# Side-chain replacements in a minibinder against an anti-anti-sigma factor

The target is an anti-anti-sigma regulatory factor from Micromonosporaceae, or possibly one domain of it. Its binding site is mostly helical and mixes nonpolar residues, such as Pro66, Ile67, Leu69 and Ala74, with charged ones, including Arg39, Arg47 and Glu77.

Target sequence: MPQTSDRQPSLVDIERGDDGTLVVVPHGTVGAEHAGPLRRILVQAFRRERPSLVILDLADVAAVDPINLGTLIAAGEIAADQRVPIYYDNPPPILAGQLAAAGIPHQHVRTTDS

Starting minibinder: SEAEKRALAAQVISSIKKHVKAEIAGASPEERERILSEARIQLRAALRNYMGSEEAVERRVEEIVREIVSQ

The 71-residue binder meets this site with two helices. Each step makes one or two replacements in the parent, the best design up to that point. All structures and outcomes come from computation, and none is measured experimentally.

## Gln42 to Leu

With Gln42 replaced by Leu, the complex is predicted to be much tighter than that of the starting design. The glutamine, on the binder's second helix, lies against target Arg39 and hydrogen-bonds to Thr71. Leucine gives up that bond but packs against Arg39, Gly70, Thr71 and Ala74, while binder Val12 gains contact with target Leu69. Covering this largely nonpolar patch appears to be worth more than the hydrogen bond. The variant becomes the parent.

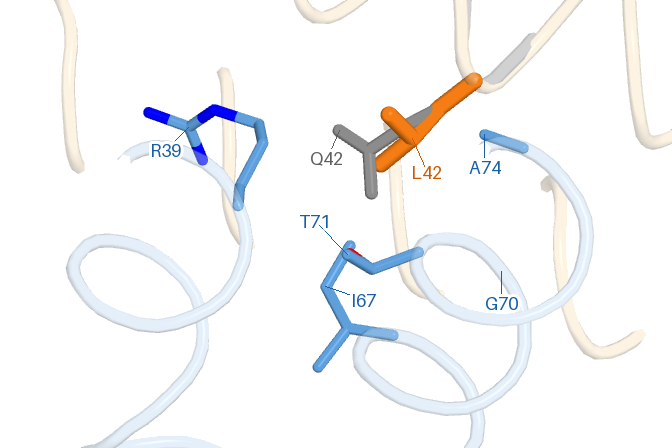
Gln42 to Leu near target Arg39, Gly70, Thr71 and Ala74, with the old side chain gray, the new one orange and target residues blue. Each close-up shows one of several predicted models, with close polar atoms joined by dashes; only those that persist from model to model count as bonds in the text.

## Glu23 to Asp

With Asp in place of Glu23, the target is engaged far less well in the model. Either acid forms a salt bridge from the first helix to target Arg39, so the contacts do not explain the loss. Aspartate's shorter reach and lower helix propensity may contribute. Glu23 stays.

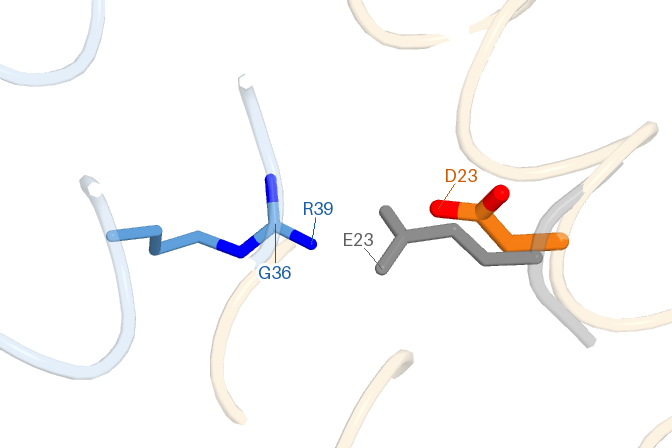
Glu23 to Asp, with target Gly36 and Arg39.

## Leu8 to Glu and Asn49 to Arg

Predicted affinity falls sharply when Leu8 becomes Glu and Asn49 becomes Arg. In the parent, Leu8 packs against target Leu69, Gln98, Ala101 and Ala102, and Asn49 hydrogen-bonds to the backbone of both alanines. Glu8 only grazes Leu69, and Arg49 scarcely reaches Ile73, Glu77 and Ala102. Binder Val12 and Ser15 lose contacts too. Charged groups probably suit this nonpolar region poorly, though neither replacement can be blamed individually. Both are discarded.

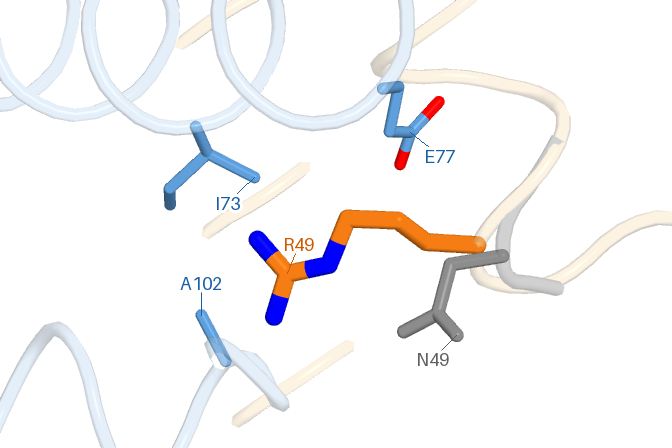
Asn49 to Arg near target Ile73, Glu77 and Ala102, with the old binder superimposed on the new pose.

## Gln11 to Arg and Glu38 to Arg

The variant with Arg replacing both Gln11 and Glu38 is predicted to bind far less tightly than the parent. Gln11 normally rests on target Pro66, and Glu38 forms a salt bridge with Arg39. The variant cannot be placed reliably, so its contacts are unknown. Repulsion between Arg38 and the target's arginines is a plausible cause, and the parent is retained.

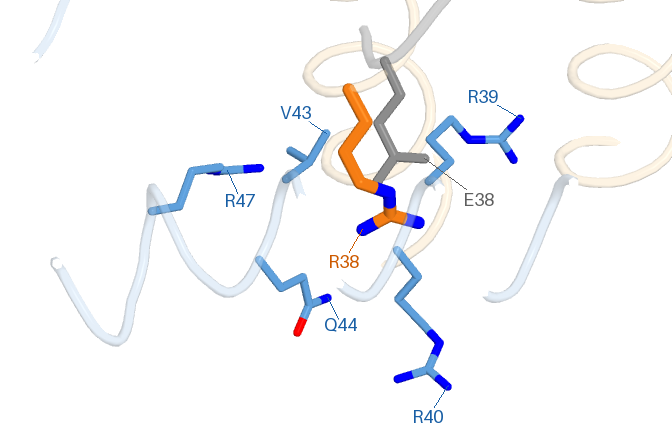
Glu38 to Arg, with target Arg39, Arg40, Val43, Gln44 and Arg47.

## Val12 to Ile and Leu42 to Thr

With Val12 changed to Ile and Leu42 to Thr, the target is expected to be engaged about as well as before. Ile12 extends the valine's packing on target Leu69 to Pro66 and Gly70. The smaller Thr42 keeps Arg39 and Ala74 but lets go of Gly70 and Thr71. A gain may offset a loss, or both replacements may matter little. Neither is adopted.

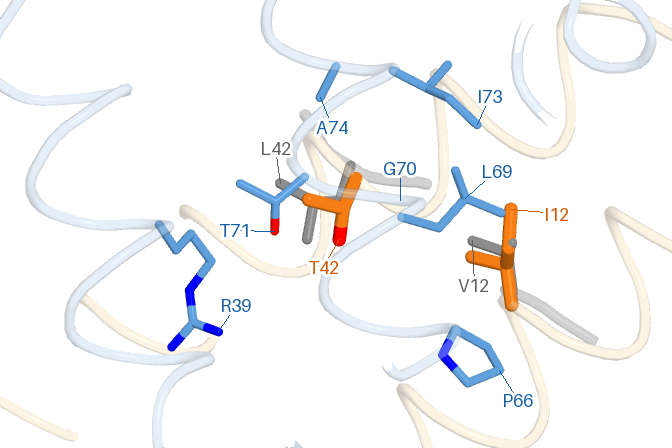
Leu42 to Thr and Val12 to Ile, with target Arg39, Pro66, Leu69, Gly70, Thr71 and Ala74.

## Ser15 to Ala and Arg48 to Lys

Computed affinity improves when Ser15 becomes Ala and Arg48 becomes Lys. Ala15 still packs on target Pro66 and Ile67, without the serine's hydrogen bonds to Asp65 and the Ile67 backbone. Lys48 preserves the salt bridge to target Glu77 and also packs against that residue, while binder Asn49 loses some of its hold on Ala101 and Ala102. Alanine's preference for helices or the lysine's closer fit could account for the gain. Both replacements enter the parent.

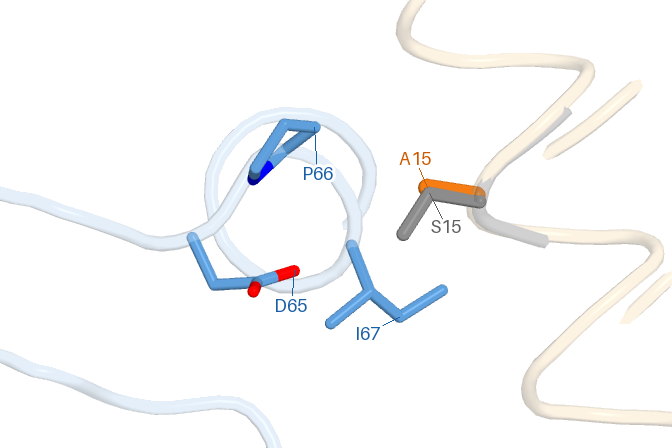
Ser15 to Ala, with target Asp65, Pro66 and Ile67.

## Gln11 to Glu and Val12 to Ile

Replacing Gln11 with Glu and Val12 with Ile gives a complex modelled as roughly as tight as the parent's. Position 11 still rests on target Pro66, and position 12 on Leu69. Neither the added charge nor the extra carbon finds a new partner, and the parent is unchanged.

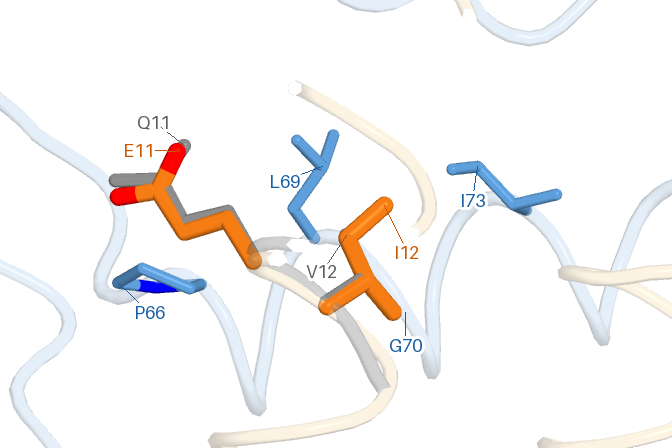
Val12 to Ile and Gln11 to Glu, with target Pro66, Leu69, Gly70 and Ile73.

## Arg32 to Val and Leu42 to Glu

With Arg32 changed to Val and Leu42 to Glu, the target is engaged less well in the prediction. Position 32 has no stable contact with the target in either form. Glu42 forms a salt bridge with target Arg39 and a hydrogen bond with Thr71, and keeps Ala74, but loses the leucine's other packing. Binder Glu38 meanwhile shifts its salt bridge from Arg39 to Arg47, and Ser37 loses its bond to Arg47. A long polar side chain again seems a poorer fit at position 42, although an effect of Val32 cannot be excluded. The pair is dropped.

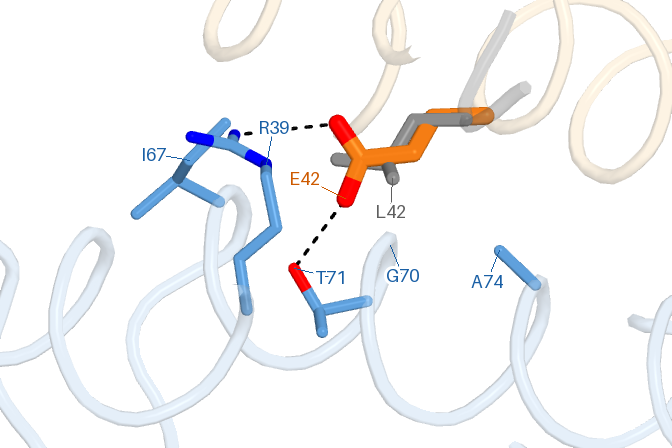
Leu42 to Glu, with target Arg39, Gly70, Thr71 and Ala74.

## Ala45 to His

Predicted affinity is severely compromised when Ala45 becomes His. The alanine, on the second helix, sits against target Ile73, Ala74 and Glu77. Histidine trades Ile73 for Ile78 and hydrogen-bonds to Glu77, but binder Leu42 loses Ala74, and Leu8 loses Gln98 and Ala101. The ring probably disturbs the seating of both helices. Ala45 remains.

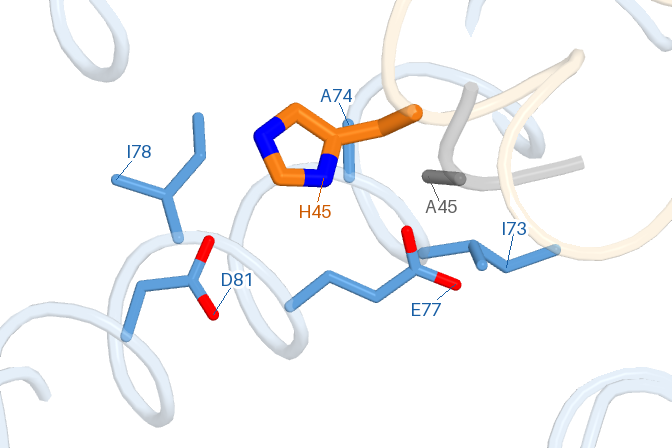
Ala45 to His, with target Ile73, Ala74, Glu77 and Ile78.

## Leu8 to Phe and Ala45 to Gly

The variant with Phe for Leu8 and Gly for Ala45 is computed to bind much less tightly than the parent. Phe8 keeps target Leu69 and Gln98 but loses Ala101 and Ala102. Gly45, lacking a methyl group, makes only marginal contact with Ile73, Ala74 and Glu77, and may also loosen the helix. Packing thins at both positions, so either could be responsible. Neither is kept.

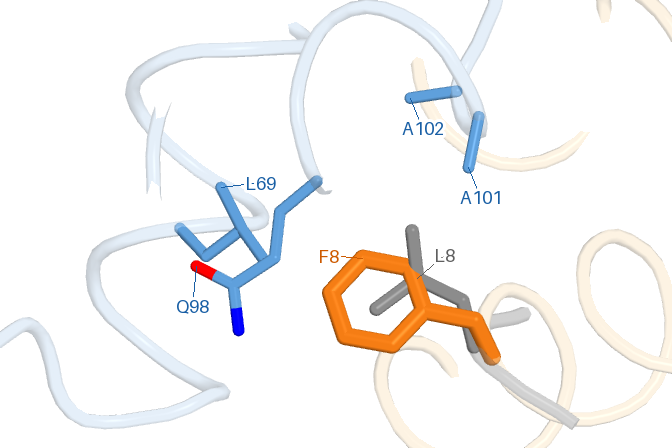
Leu8 to Phe, with target Leu69, Gln98, Ala101 and Ala102.

## Ile16 to Phe and Glu23 to Arg

With Ile16 changed to Phe and Glu23 to Arg, modelled engagement of the target is far worse. In the parent, Ile16 packs on target Ile67 and Glu23 pairs with Arg39. No trustworthy binding arrangement emerges for the variant. Crowding by the ring and repulsion between the arginines are both possible explanations, and the parent stands.

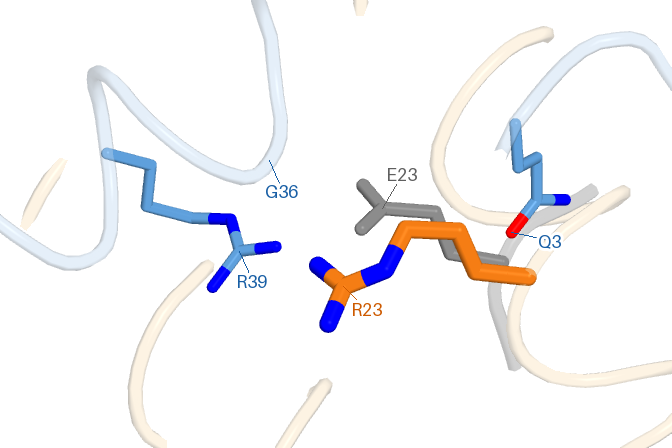
Glu23 to Arg, with target Gly36 and Arg39.

## Ala45 to Pro

Expected affinity drops steeply when Ala45 becomes Pro. Proline still meets target Ala74 and Glu77 but loses Ile73. Binder Ile41 picks up Val43 and Arg47, while Leu8 comes away from Leu69, Gln98 and Ala101. Proline cannot donate a backbone hydrogen bond and probably distorts the helix, so small size alone does not suffice here. The replacement is discarded.

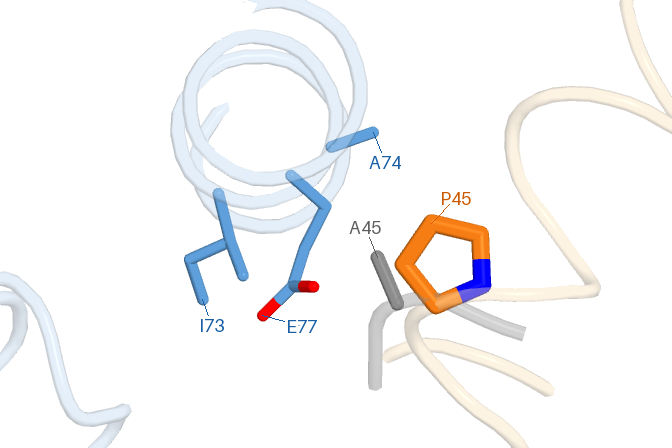
Ala45 to Pro, with target Ile73, Ala74 and Glu77.

## Val12 to Ile

Replacing only Val12 with Ile yields a complex predicted to be about as tight as the parent's. Both residues pack on target Leu69, and the loss of binder Ser37's hydrogen bond to Arg47 has no evident cost. Position 12 appears to accept either branched side chain, and valine is retained.

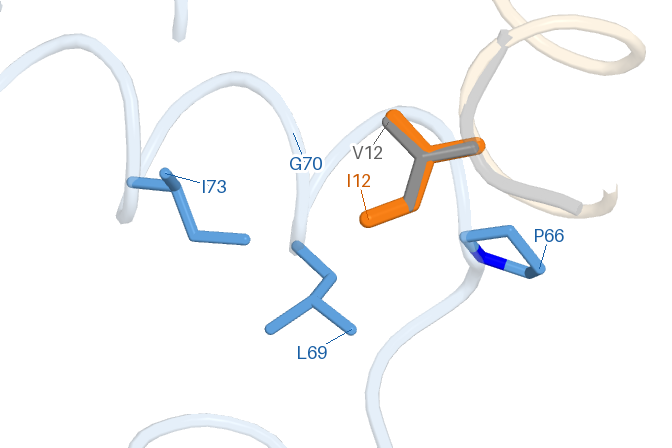
Val12 to Ile, with target Pro66, Leu69, Gly70 and Ile73.

## Glu4 to Tyr and Lys5 to Asn

With Glu4 changed to Tyr and Lys5 to Asn, the target is engaged better in the model. At the start of the first helix, Glu4 has no persistent partner, whereas Tyr4 packs on target Ala101. Asn5 touches Ala101 as the lysine does. Binder Leu8 gives up that alanine, and Asn49 loses its backbone bond to Ala102. The ring may cover this nonpolar edge more effectively, but its effect is not separated from that of Asn5. Both are carried forward.

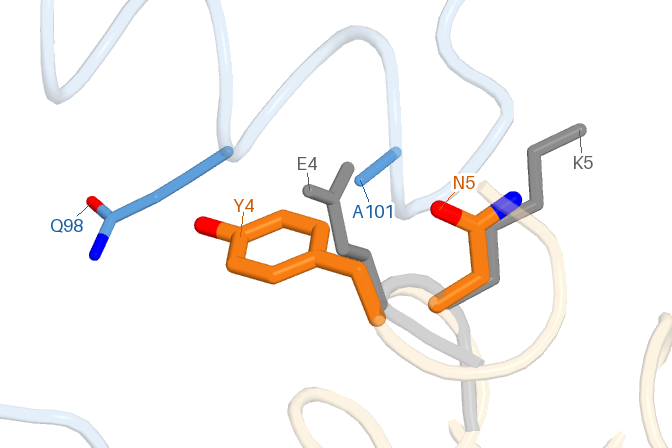
Lys5 to Asn and Glu4 to Tyr, with target Gln98 and Ala101.

## Ala45 to Phe and Lys48 to Tyr

Computed affinity is greatly reduced when Ala45 becomes Phe and Lys48 becomes Tyr. Phe45 leaves target Ile73 and reaches toward Ile78 and Asp81. Tyr48 forfeits the salt bridge to Glu77 and finds no lasting substitute. On the first helix, Leu8, Val12 and His19 lose Gln98, Leu69 and Ala32, respectively. Bulk at position 45 and the missing charge at 48 may both contribute, and the parent is kept.

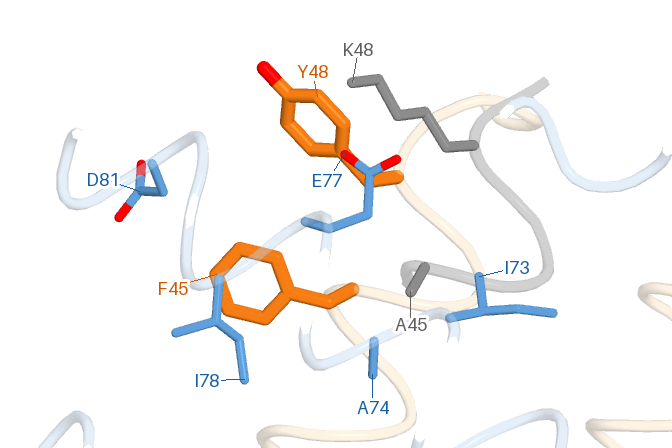
Ala45 to Phe and Lys48 to Tyr, with target Ile73, Ala74, Glu77, Ile78 and Asp81.

## Leu8 to Phe and Ile16 to Val

The variant with Phe for Leu8 and Val for Ile16 is expected to bind far less tightly than the parent. Phe8 holds target Leu69 but loses Gln98, while Val16 still meets Ile67. Binder Val12 slips from Leu69 to Gly70, and Ala45 loses Ile73, although Glu23 gains a salt bridge with Arg40. The ring may fit poorly, but it is again accompanied by a second replacement. Neither is adopted.

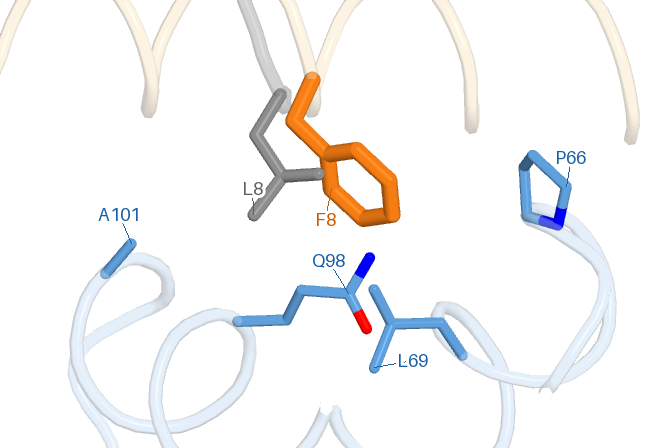
Leu8 to Phe, with target Pro66, Leu69, Gln98 and Ala101.

## Gln11 to Met and Ser37 to Asp

With Gln11 changed to Met and Ser37 to Asp, predicted engagement roughly matches the parent's. Met11 lies on target Pro66 as the glutamine does, and Asp37 turns a hydrogen bond with Arg47 into a salt bridge. Such a pair may gain little at the edge of an interface, where water competes for both charges. The parent is unchanged.

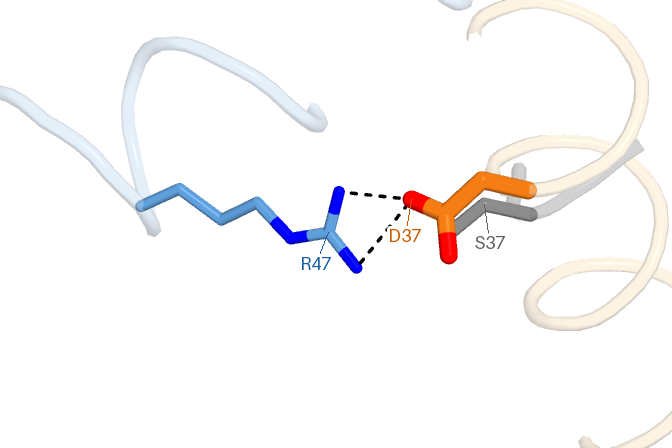
Ser37 to Asp, with target Arg47.

## Glu38 to Ala and Leu42 to Pro

Modelled affinity suffers heavily when Glu38 becomes Ala and Leu42 becomes Pro. Ala38 loses both the salt bridge to target Arg39 and the packing on Arg39 and Val43. Pro42 retains only Gly70 and Ala74, and binder Ala45 loses Ala74. Both positions thus release Arg39, and proline may also bend the helix. The pair is discarded.

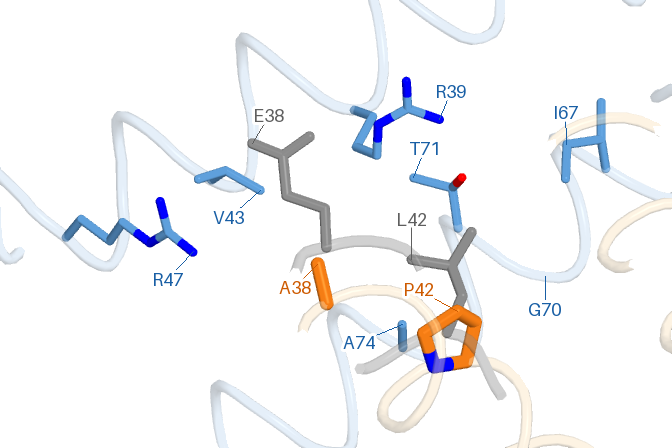
Leu42 to Pro and Glu38 to Ala, with target Arg39, Val43, Gly70, Thr71 and Ala74.

## The design with Tyr4, Asn5, Ala15, Leu42 and Lys48

The best design overall combines Gln42 to Leu, Ser15 to Ala, Arg48 to Lys, Glu4 to Tyr and Lys5 to Asn. It is predicted to bind far better than the starting design, and its interface is modelled with confidence.

Final sequence: SEAYNRALAAQVISAIKKHVKAEIAGASPEERERILSEARILLRAALKNYMGSEEAVERRVEEIVREIVSQ

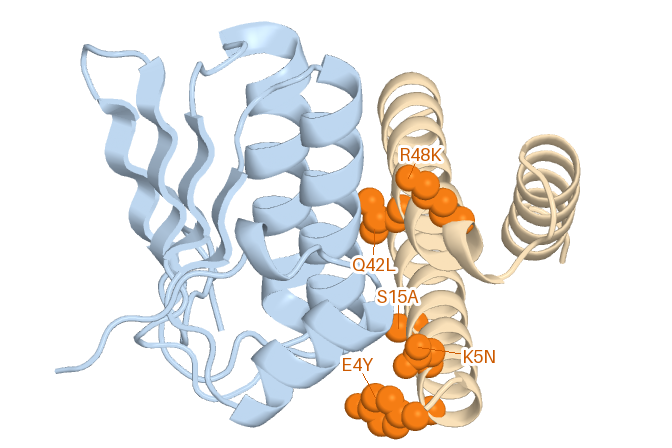
The whole final complex, with the target pale blue, the binder pale orange and the side chains that differ from the start as orange spheres.

The predictions favor a close, nonpolar centre on the binder's second helix. Leucine at position 42 covers target Gly70, Thr71 and Ala74 and is preferred to glutamine, although threonine is tolerated alongside Ile12. Position 45 favors alanine, small and helix-forming, against Ile73, Ala74 and Glu77. On the first helix, the favored design has aliphatic Leu8 and Val12 (or Ile12) on target Leu69, Ala15 and Ile16 on Ile67, and Tyr4 with Asn5 at Ala101.

Around this centre the predictions favor complementary charges, with binder Glu23 and Glu38 facing target Arg39 and Lys48 facing Glu77. Positions 11 and 37 appear more permissive. They argue most directly against histidine or proline at 45 and aspartate at 23. On the weaker evidence of paired replacements, they also disfavor arginine at 23, 38 or 49, glutamate at 8 or 42, rings at 8, 16, 45 or 48, glycine at 45, alanine at 38 and proline at 42.